# Substitutions in a nanobody designed against Spore-associated protein A

Target, Spore-associated protein A from Streptosporangiaceae: MKNILKRAGLLAGAMAMSAGMVGAMTSPASAATPASICGAGYSVIDSNAVGAYATVYLLYKSGGDNCVVTLLKKPDGKKHQLGAYLRYQGGPMVKDVNNYTTYAGPVRVHAPSKCIEWSGLSGIDDGTYVSPWEHCG

Starting nanobody: QVQLVESGGGLVQAGGSLRLSCAASGFTSRIVLVAWFRRAPGKEREFVAAILFFDDDEFYTDSVKGRFTISRDHAKNTVSLQMNSLRPEDTAVYYCATQQRGTNLYYWGQGTRVTVSA

Computed backbone of the complex, before any changes:
């Protein structure tokens, strides 16, 4: 079977419950978002499908900080091989690859004015995505 | 477009060995992985082994670990699959496949047939 995957429409992560909400904050049971994983100040600036079952997200925090996470689209309670990878051109790879139930990462590099390569893995038999060298600002 | 040519298939007795090669040409600087898949008669294509080009990590399906070795020749743009201790259940058409930087699509070779007789 050809592994032809169009970009999945699964870009809406779990909703943060911050809008209009006052008082008790609980961790959503299934709602880890790329921003919540990468931390304060990070915003999603790019994403791509990784095979049929995952999405890799690139996040940026002003000052040259980059973060990558790879999320399963439909977690099923089982461990799946997932990977998140990030490096700047000329630098070492920072990676997180293991059997996870929901996501791989965060992986972070400081790369002001350097091109980055950001990548995700969803079981090698499902697929990978490896970016061009980009975001060189 | 990248072009992939598999070779090295054939008939071998159980316990024997074969070495498959996948030669890549055209746009080879964009290759980020090469994988081997196989399809036995009447079954779906299944993953066998892969090598990632950006960190040389190797991956194997459980049934071939310890028997098959994937390797890369950077100078020749080839990836090989050394298959040792072959079993009749390894009988399949073996395909090499690649992904290139900036895409999540596999590009496939035509396949090479491996038959392992009892």
């Amino acid at each position: 079977m050809k592994n032809i995957l169009k970009r999945a429409g699964l870009l809406a992560g779990a909703m943060a419950m911050s809008a209009g909400m006052v008082g008790a904050m609980t961790s959503p049971a299934s709602a880890a978002t790329p921003a919540s994983i990468c931390g304060a100040g990070y915003s999603v600036i790019d994403s791509n499908a990784v095979g049929a079952y995952a999405t890799v997200y690139l996040l940026y925090k002003s000052g040259g900080d980059n973060c990558v996470v790879t999320l399963l689209k439909k977690p099923d309670g089982k461990k799946h091989q997932l990977g998140a990878y990030l490096r700047y051109q000329g630098g070492p790879m920072v990676k997180d690859v293991n059997n996870y139930t929901t996501y791989a990462g965060p992986v972070r590099v400081h790369a002001p004015s350097k091109c980055i390569e950001w990548s995700g893995l969803s079981g090698i038999d499902d697929g990978t995505y490896v970016s061009p060298w980009e975001h060189c600002g | 477009q990248v072009q992939l040519v598999e070779s090295g298939g054939g008939l071998v007795q159980a316990g024997g060995s074969l070495r498959l090669s996948c030669a890549a040409s055209g746009f080879t600087s964009r290759i980020v992985l090469v994988a081997w898949f196989r399809r036995a008669p009447g079954k779906e294509r299944e993953f066998v082994a892969a090598i990632l080009f950006f960190d040389d990590d190797e991956f194997y399906t459980d049934s071939v670990k310890g028997r098959f070795t994937i390797s890369r020749d950077h100078a020749k743009n080839t990836v090989s699959l050394q298959m040792n201790s072959l079993r009749p259940e390894d009988t399949a058409v073996y395909y090499c496949a690649t992904q290139q930087r900036g895409t999540n699509l596999y590009y496939w070779g035509q396949g090479t047939r491996v038959t392992v007789s009892a």

The site consists mostly of strands, with adjoining loops. Initially, the nanobody's CDR2 meets target Tyr85, Met93 and Lys95 and joins the framework in packing around target Ile124, while CDR3 hydrogen-bonds along target Thr128 to Ser131. Numbering is sequential along each chain, and residues are the nanobody's unless assigned to the target. All structures and effects on binding are computed predictions, not measurements.

## 1. Isoleucine in place of Val32, tyrosine in place of Leu52, aspartate in place of Phe54

Next to the starting design, this mutant is predicted to bind the target far worse. Beforehand, Val32 rests on target Val130, Leu52 only grazes the site, and Phe54 covers target Tyr85, Met93 and Val130. A carboxylate probably suits that largely nonpolar patch poorly, but the mutant cannot be placed reliably and no single substitution can be blamed.

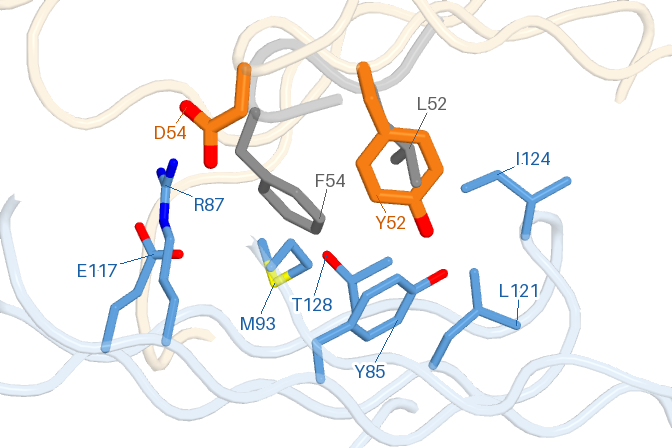
Aspartate in place of Phe54 and tyrosine in place of Leu52, overlaid on the earlier pose near target Tyr85, Met93 and Ile124, with old side chains gray, new ones orange and target residues blue. Each close-up shows one of several predicted models, with close polar atoms joined by dashes; the description keeps to bonds found in a majority of the models.

## 2. Valine in place of Leu33

Carrying Val33, the nanobody is expected to bind like the starting design, which remains the running best. Both side chains lie against target Thr128, so a shorter aliphatic group seems sufficient at this CDR1 position.

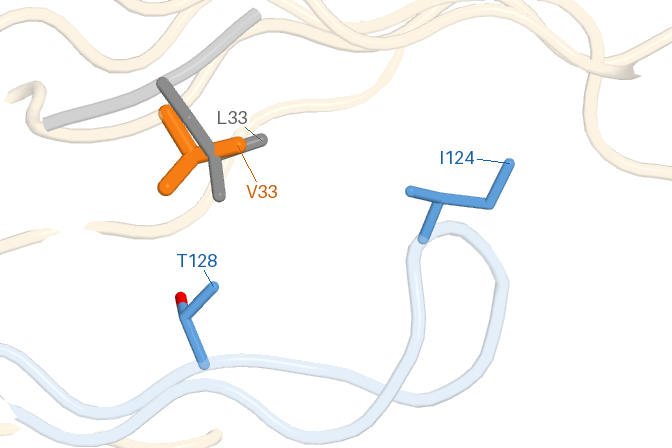
Valine in place of Leu33, with target Ile124 and Thr128.

## 3. Glutamine in place of Asp57

As far as predicted binding goes, this CDR2 substitution is neutral, and it is not kept. A salt bridge to target Lys95 gives way to glancing contact with target Tyr85, Lys95 and Val97, and Leu33 leaves target Thr128. The bridge may be dispensable because Asp55 also pairs with that lysine.

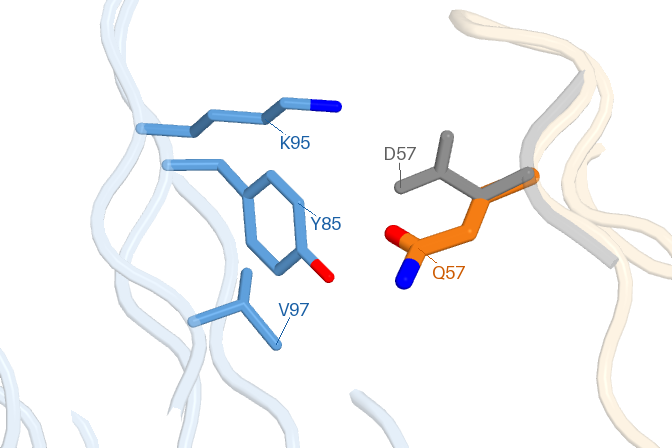
Glutamine in place of Asp57, with target Tyr85, Lys95 and Val97.

## 4. Phenylalanine in place of Gln99

Next to the running best, the Phe99 mutant is modelled as binding far worse. In CDR3, Gln99 hydrogen-bonds to both the backbone and side chain of target Thr128. The ring can form neither bond and settles on target Gly127. The pose shifts, and although Leu52 gains contact with target Tyr85, Arg101 loses its bond to the backbone of target Ser131. The glutamine amide probably helps hold the loop in position.

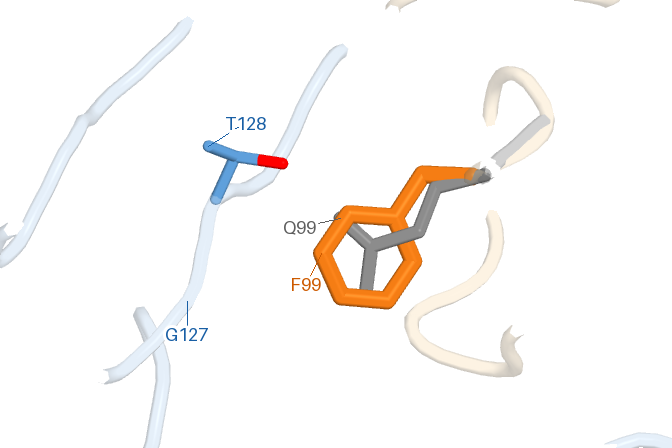
Phenylalanine in place of Gln99, with the old binder overlaid on the new pose beside target Gly127 and Thr128.

## 5. Glutamine in place of Leu52, serine in place of Thr103, alanine in place of Leu105

Carrying these substitutions, the nanobody is predicted to bind better and becomes the running best. Leu52 only brushes target Tyr85, whereas Gln52 hydrogen-bonds to it. In CDR3, position 103 stays marginal and position 105 has no stable contact before or after. Leu33 moves from target Thr128 to target Ile124. The new hydrogen bond is a plausible contributor, but this mutant does not isolate it.

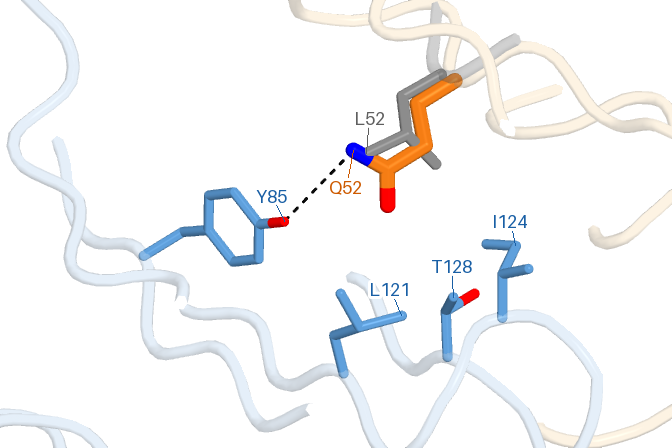
Glutamine in place of Leu52, with target Tyr85, Leu121, Ile124 and Thr128.

## 6. Valine in place of Leu33

For computed binding, valine is neutral in this background too, and leucine stays. The side chain's contact switches from target Ile124 to target Thr128. Gln99 loses its bond to that threonine's side chain but keeps the one to its backbone, suggesting that the former is expendable.

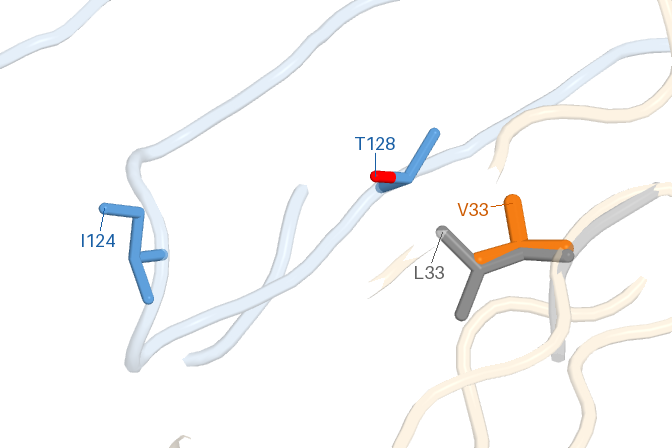
Valine in place of Leu33, beside target Ile124 and Thr128.

## 7. Isoleucine in place of Glu58

Next to the running best, the Ile58 mutant is expected to bind equally well, and it is not adopted here. Neither side chain at this CDR2 position makes lasting contact with the target.

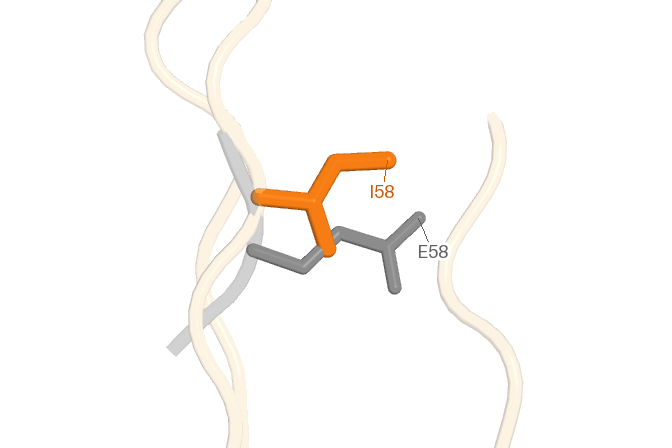
Isoleucine in place of Glu58, with no target residue near enough to draw.

## 8. Proline in place of Val32, tyrosine in place of Gln99, aspartate in place of Asn104

With these substitutions, the nanobody is predicted to bind far worse than the running best. No dependable pose emerges. The original residues engage target Val130, Thr128 and Asn48, respectively. An aromatic ring at 99 recalls mutant 4, although proline's backbone constraint or the new charge at 104 could also contribute.

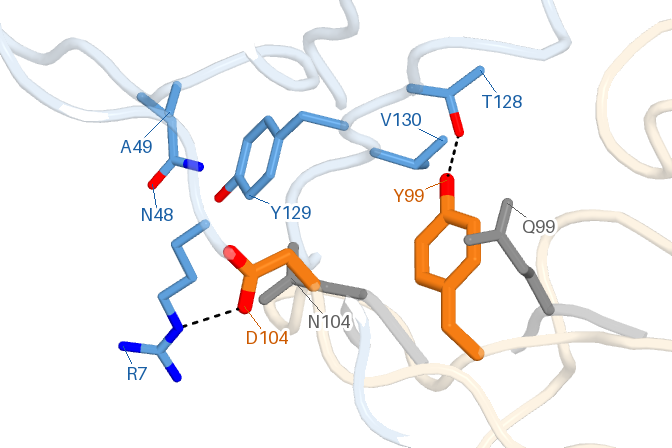
Tyrosine in place of Gln99 and aspartate in place of Asn104, with target residues including Asn48, Thr128 and Val130.

## 9. Tyrosine in place of Phe54

As far as modelled binding goes, tyrosine is detrimental. Its ring still meets target Tyr85 and Met93 but loses the contacts that phenylalanine makes with target Ser119 and Val130. The added hydroxyl may prevent the ring from seating fully.

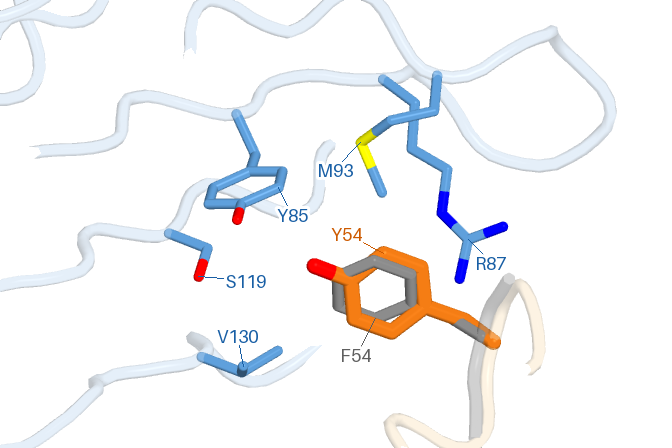
Tyrosine in place of Phe54, with the old binder overlaid on the new pose near target Tyr85, Met93, Ser119 and Val130.

## 10. Phenylalanine in place of Leu33, valine in place of Phe59, threonine in place of Asn104

Next to the running best, this mutant is predicted to bind far worse. Beforehand, Leu33 touches target Ile124, Phe59 in CDR2 covers target Leu121 and Ile124, and Asn104 hydrogen-bonds to target Asn48. Enlarging one hydrophobic side chain while shrinking another may spoil the fit around that isoleucine, but without a trustworthy pose the cause remains open.

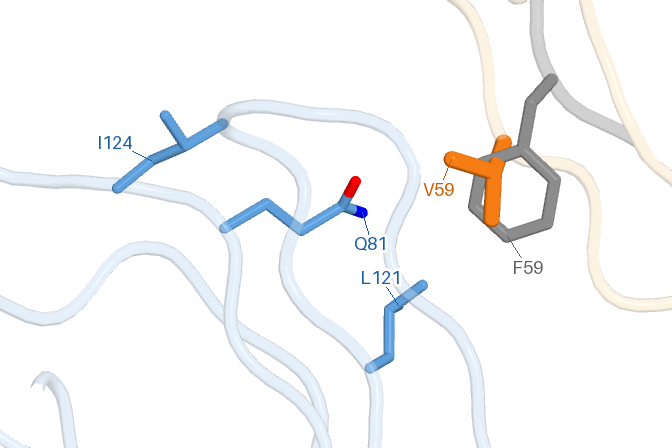
Valine in place of Phe59, with target Gln81, Leu121 and Ile124.

## 11. Glutamate in place of Gln52, threonine in place of Gln99, tyrosine in place of Ser103

Carrying this set, the nanobody is expected to bind worse than the running best. Glu52 keeps the hydrogen bond to target Tyr85 and adds a salt bridge to target Lys95, while Tyr103 remains peripheral. Thr99 bonds to target Thr128 but no longer to its backbone. As the pose shifts, Phe54 trades target Tyr85 and Val130 for target Arg87, and Phe59 leaves target Leu121. These losses seem to outweigh the added bridge and new contacts from Asn104 and Tyr106, though the substitutions' effects cannot be separated.

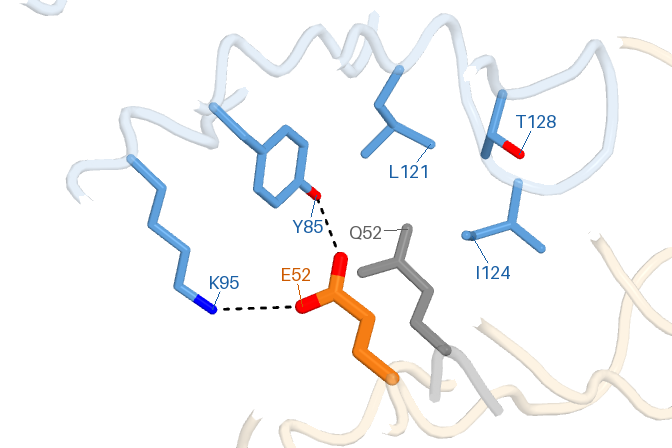
Glutamate in place of Gln52, with target residues including Tyr85 and Lys95.

## 12. Alanine in place of Asp55

For predicted binding, this CDR2 substitution is beneficial, and the mutant becomes the running best. Aspartate's salt bridge to target Lys95 disappears, but alanine bonds to that lysine through its own backbone and sits against target Tyr85. Phe54 gains target Glu117 and Thr128, Leu33 returns to target Thr128, and Gln99 loses its bond to that threonine's side chain. A small methyl group may let the loop settle closer, while Asp57 still supplies a countercharge.

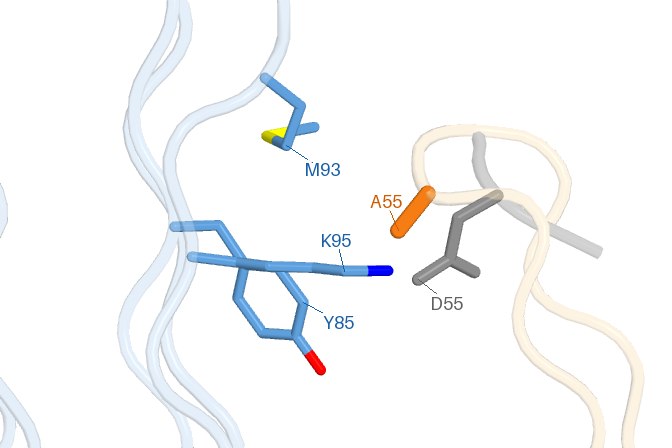
Alanine in place of Asp55, with target Tyr85, Met93 and Lys95.

## 13. Leucine in place of Gln52

Next to the running best, this reversion is modelled as binding equally well, so glutamine stays. Leucine cannot hydrogen-bond to target Tyr85, but Asp57 now does. Phe59 also reaches target Val97, and Gln99 regains its bond to the side chain of target Thr128. These changes may compensate, and the result cautions against crediting Gln52 alone for mutant 5.

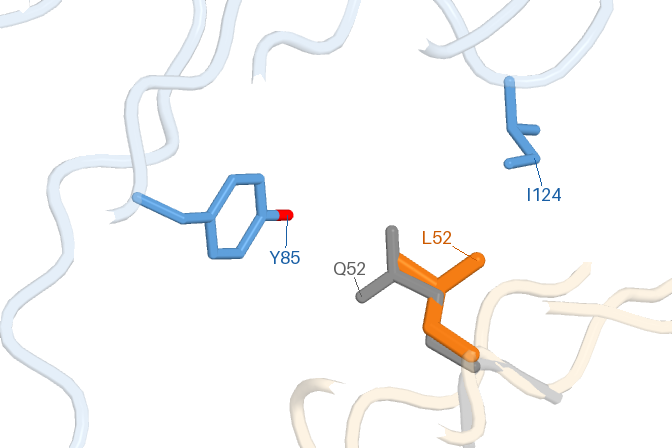
Leucine in place of Gln52, with target Tyr85 and Ile124.

## 14. Isoleucine in place of Glu58

Carrying Ile58, the nanobody is now predicted to bind better and becomes the running best. Position 58 still has no stable partner on the target, and Phe54 loses contact with target Glu117, so the contacts do not explain the gain. Only Ala55 distinguishes this sequence from mutant 7, which suggests either dependence on context or variation in the prediction.

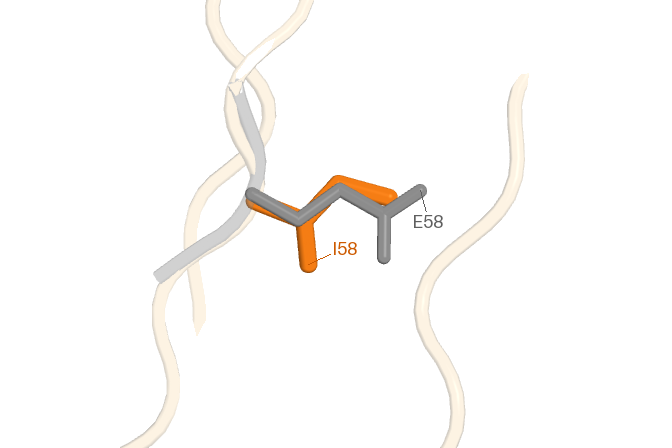
Isoleucine in place of Glu58, with the target too distant to be drawn.

## 15. Methionine in place of Gly102

As far as computed binding goes, this CDR3 substitution is neutral, and it is not kept. The backbone-to-backbone hydrogen bond with target Val130 survives. Methionine adds contact with target Pro132 while Asn104 loses its bond to target Asn48, and the two changes may cancel.

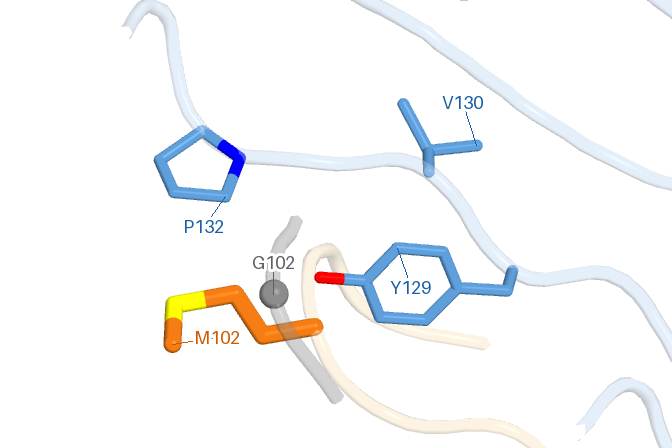
Methionine in place of Gly102, with target Tyr129, Val130 and Pro132.

## The final design

The best design overall is mutant 14, which carries Gln52, Ala55, Ile58, Ser103 and Ala105. It is predicted to bind far better than the start, and its interface is modelled with confidence.

Final nanobody: QVQLVESGGGLVQAGGSLRLSCAASGFTSRIVLVAWFRRAPGKEREFVAAIQFFADDIFYTDSVKGRFTISRDHAKNTVSLQMNSLRPEDTAVYYCATQQRGSNAYYWGQGTRVTVSA

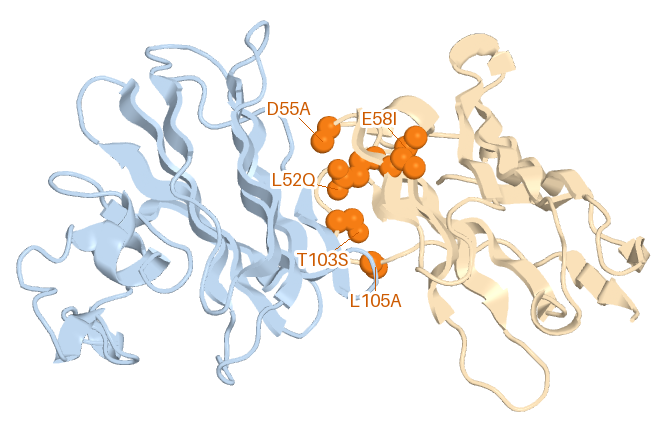
The final complex, with the target pale blue, the nanobody pale orange and side chains that differ from the start as orange spheres.

## What the predictions favor at this site

The predictions favor hydrophobic packing beside a hydrogen-bonded CDR3. Phenylalanine is preferred even to tyrosine at 54, over target Tyr85, Met93 and Val130. Phe47, Ala50 and Phe59 surround target Ile124, though none is tested alone, and either leucine or valine serves at 33. At 55, small, uncharged alanine is preferred to a salt-bridging aspartate. With that alanine present, position 52 accepts glutamine or leucine, and isoleucine is favored at 58 for reasons the contacts do not reveal.

In CDR3, position 99 favors glutamine, apparently because its amide reaches the backbone of target Thr128. Arg101 pairs with target Glu117, Asn104 bonds to target Asn48, and position 102 holds target Val130 through its backbone, as either glycine or methionine. The predictions argue against an aromatic ring at 99 and against added polarity at 54. Shortening the side chains at 59 or 99 also looks risky, although that evidence comes only from combined substitutions.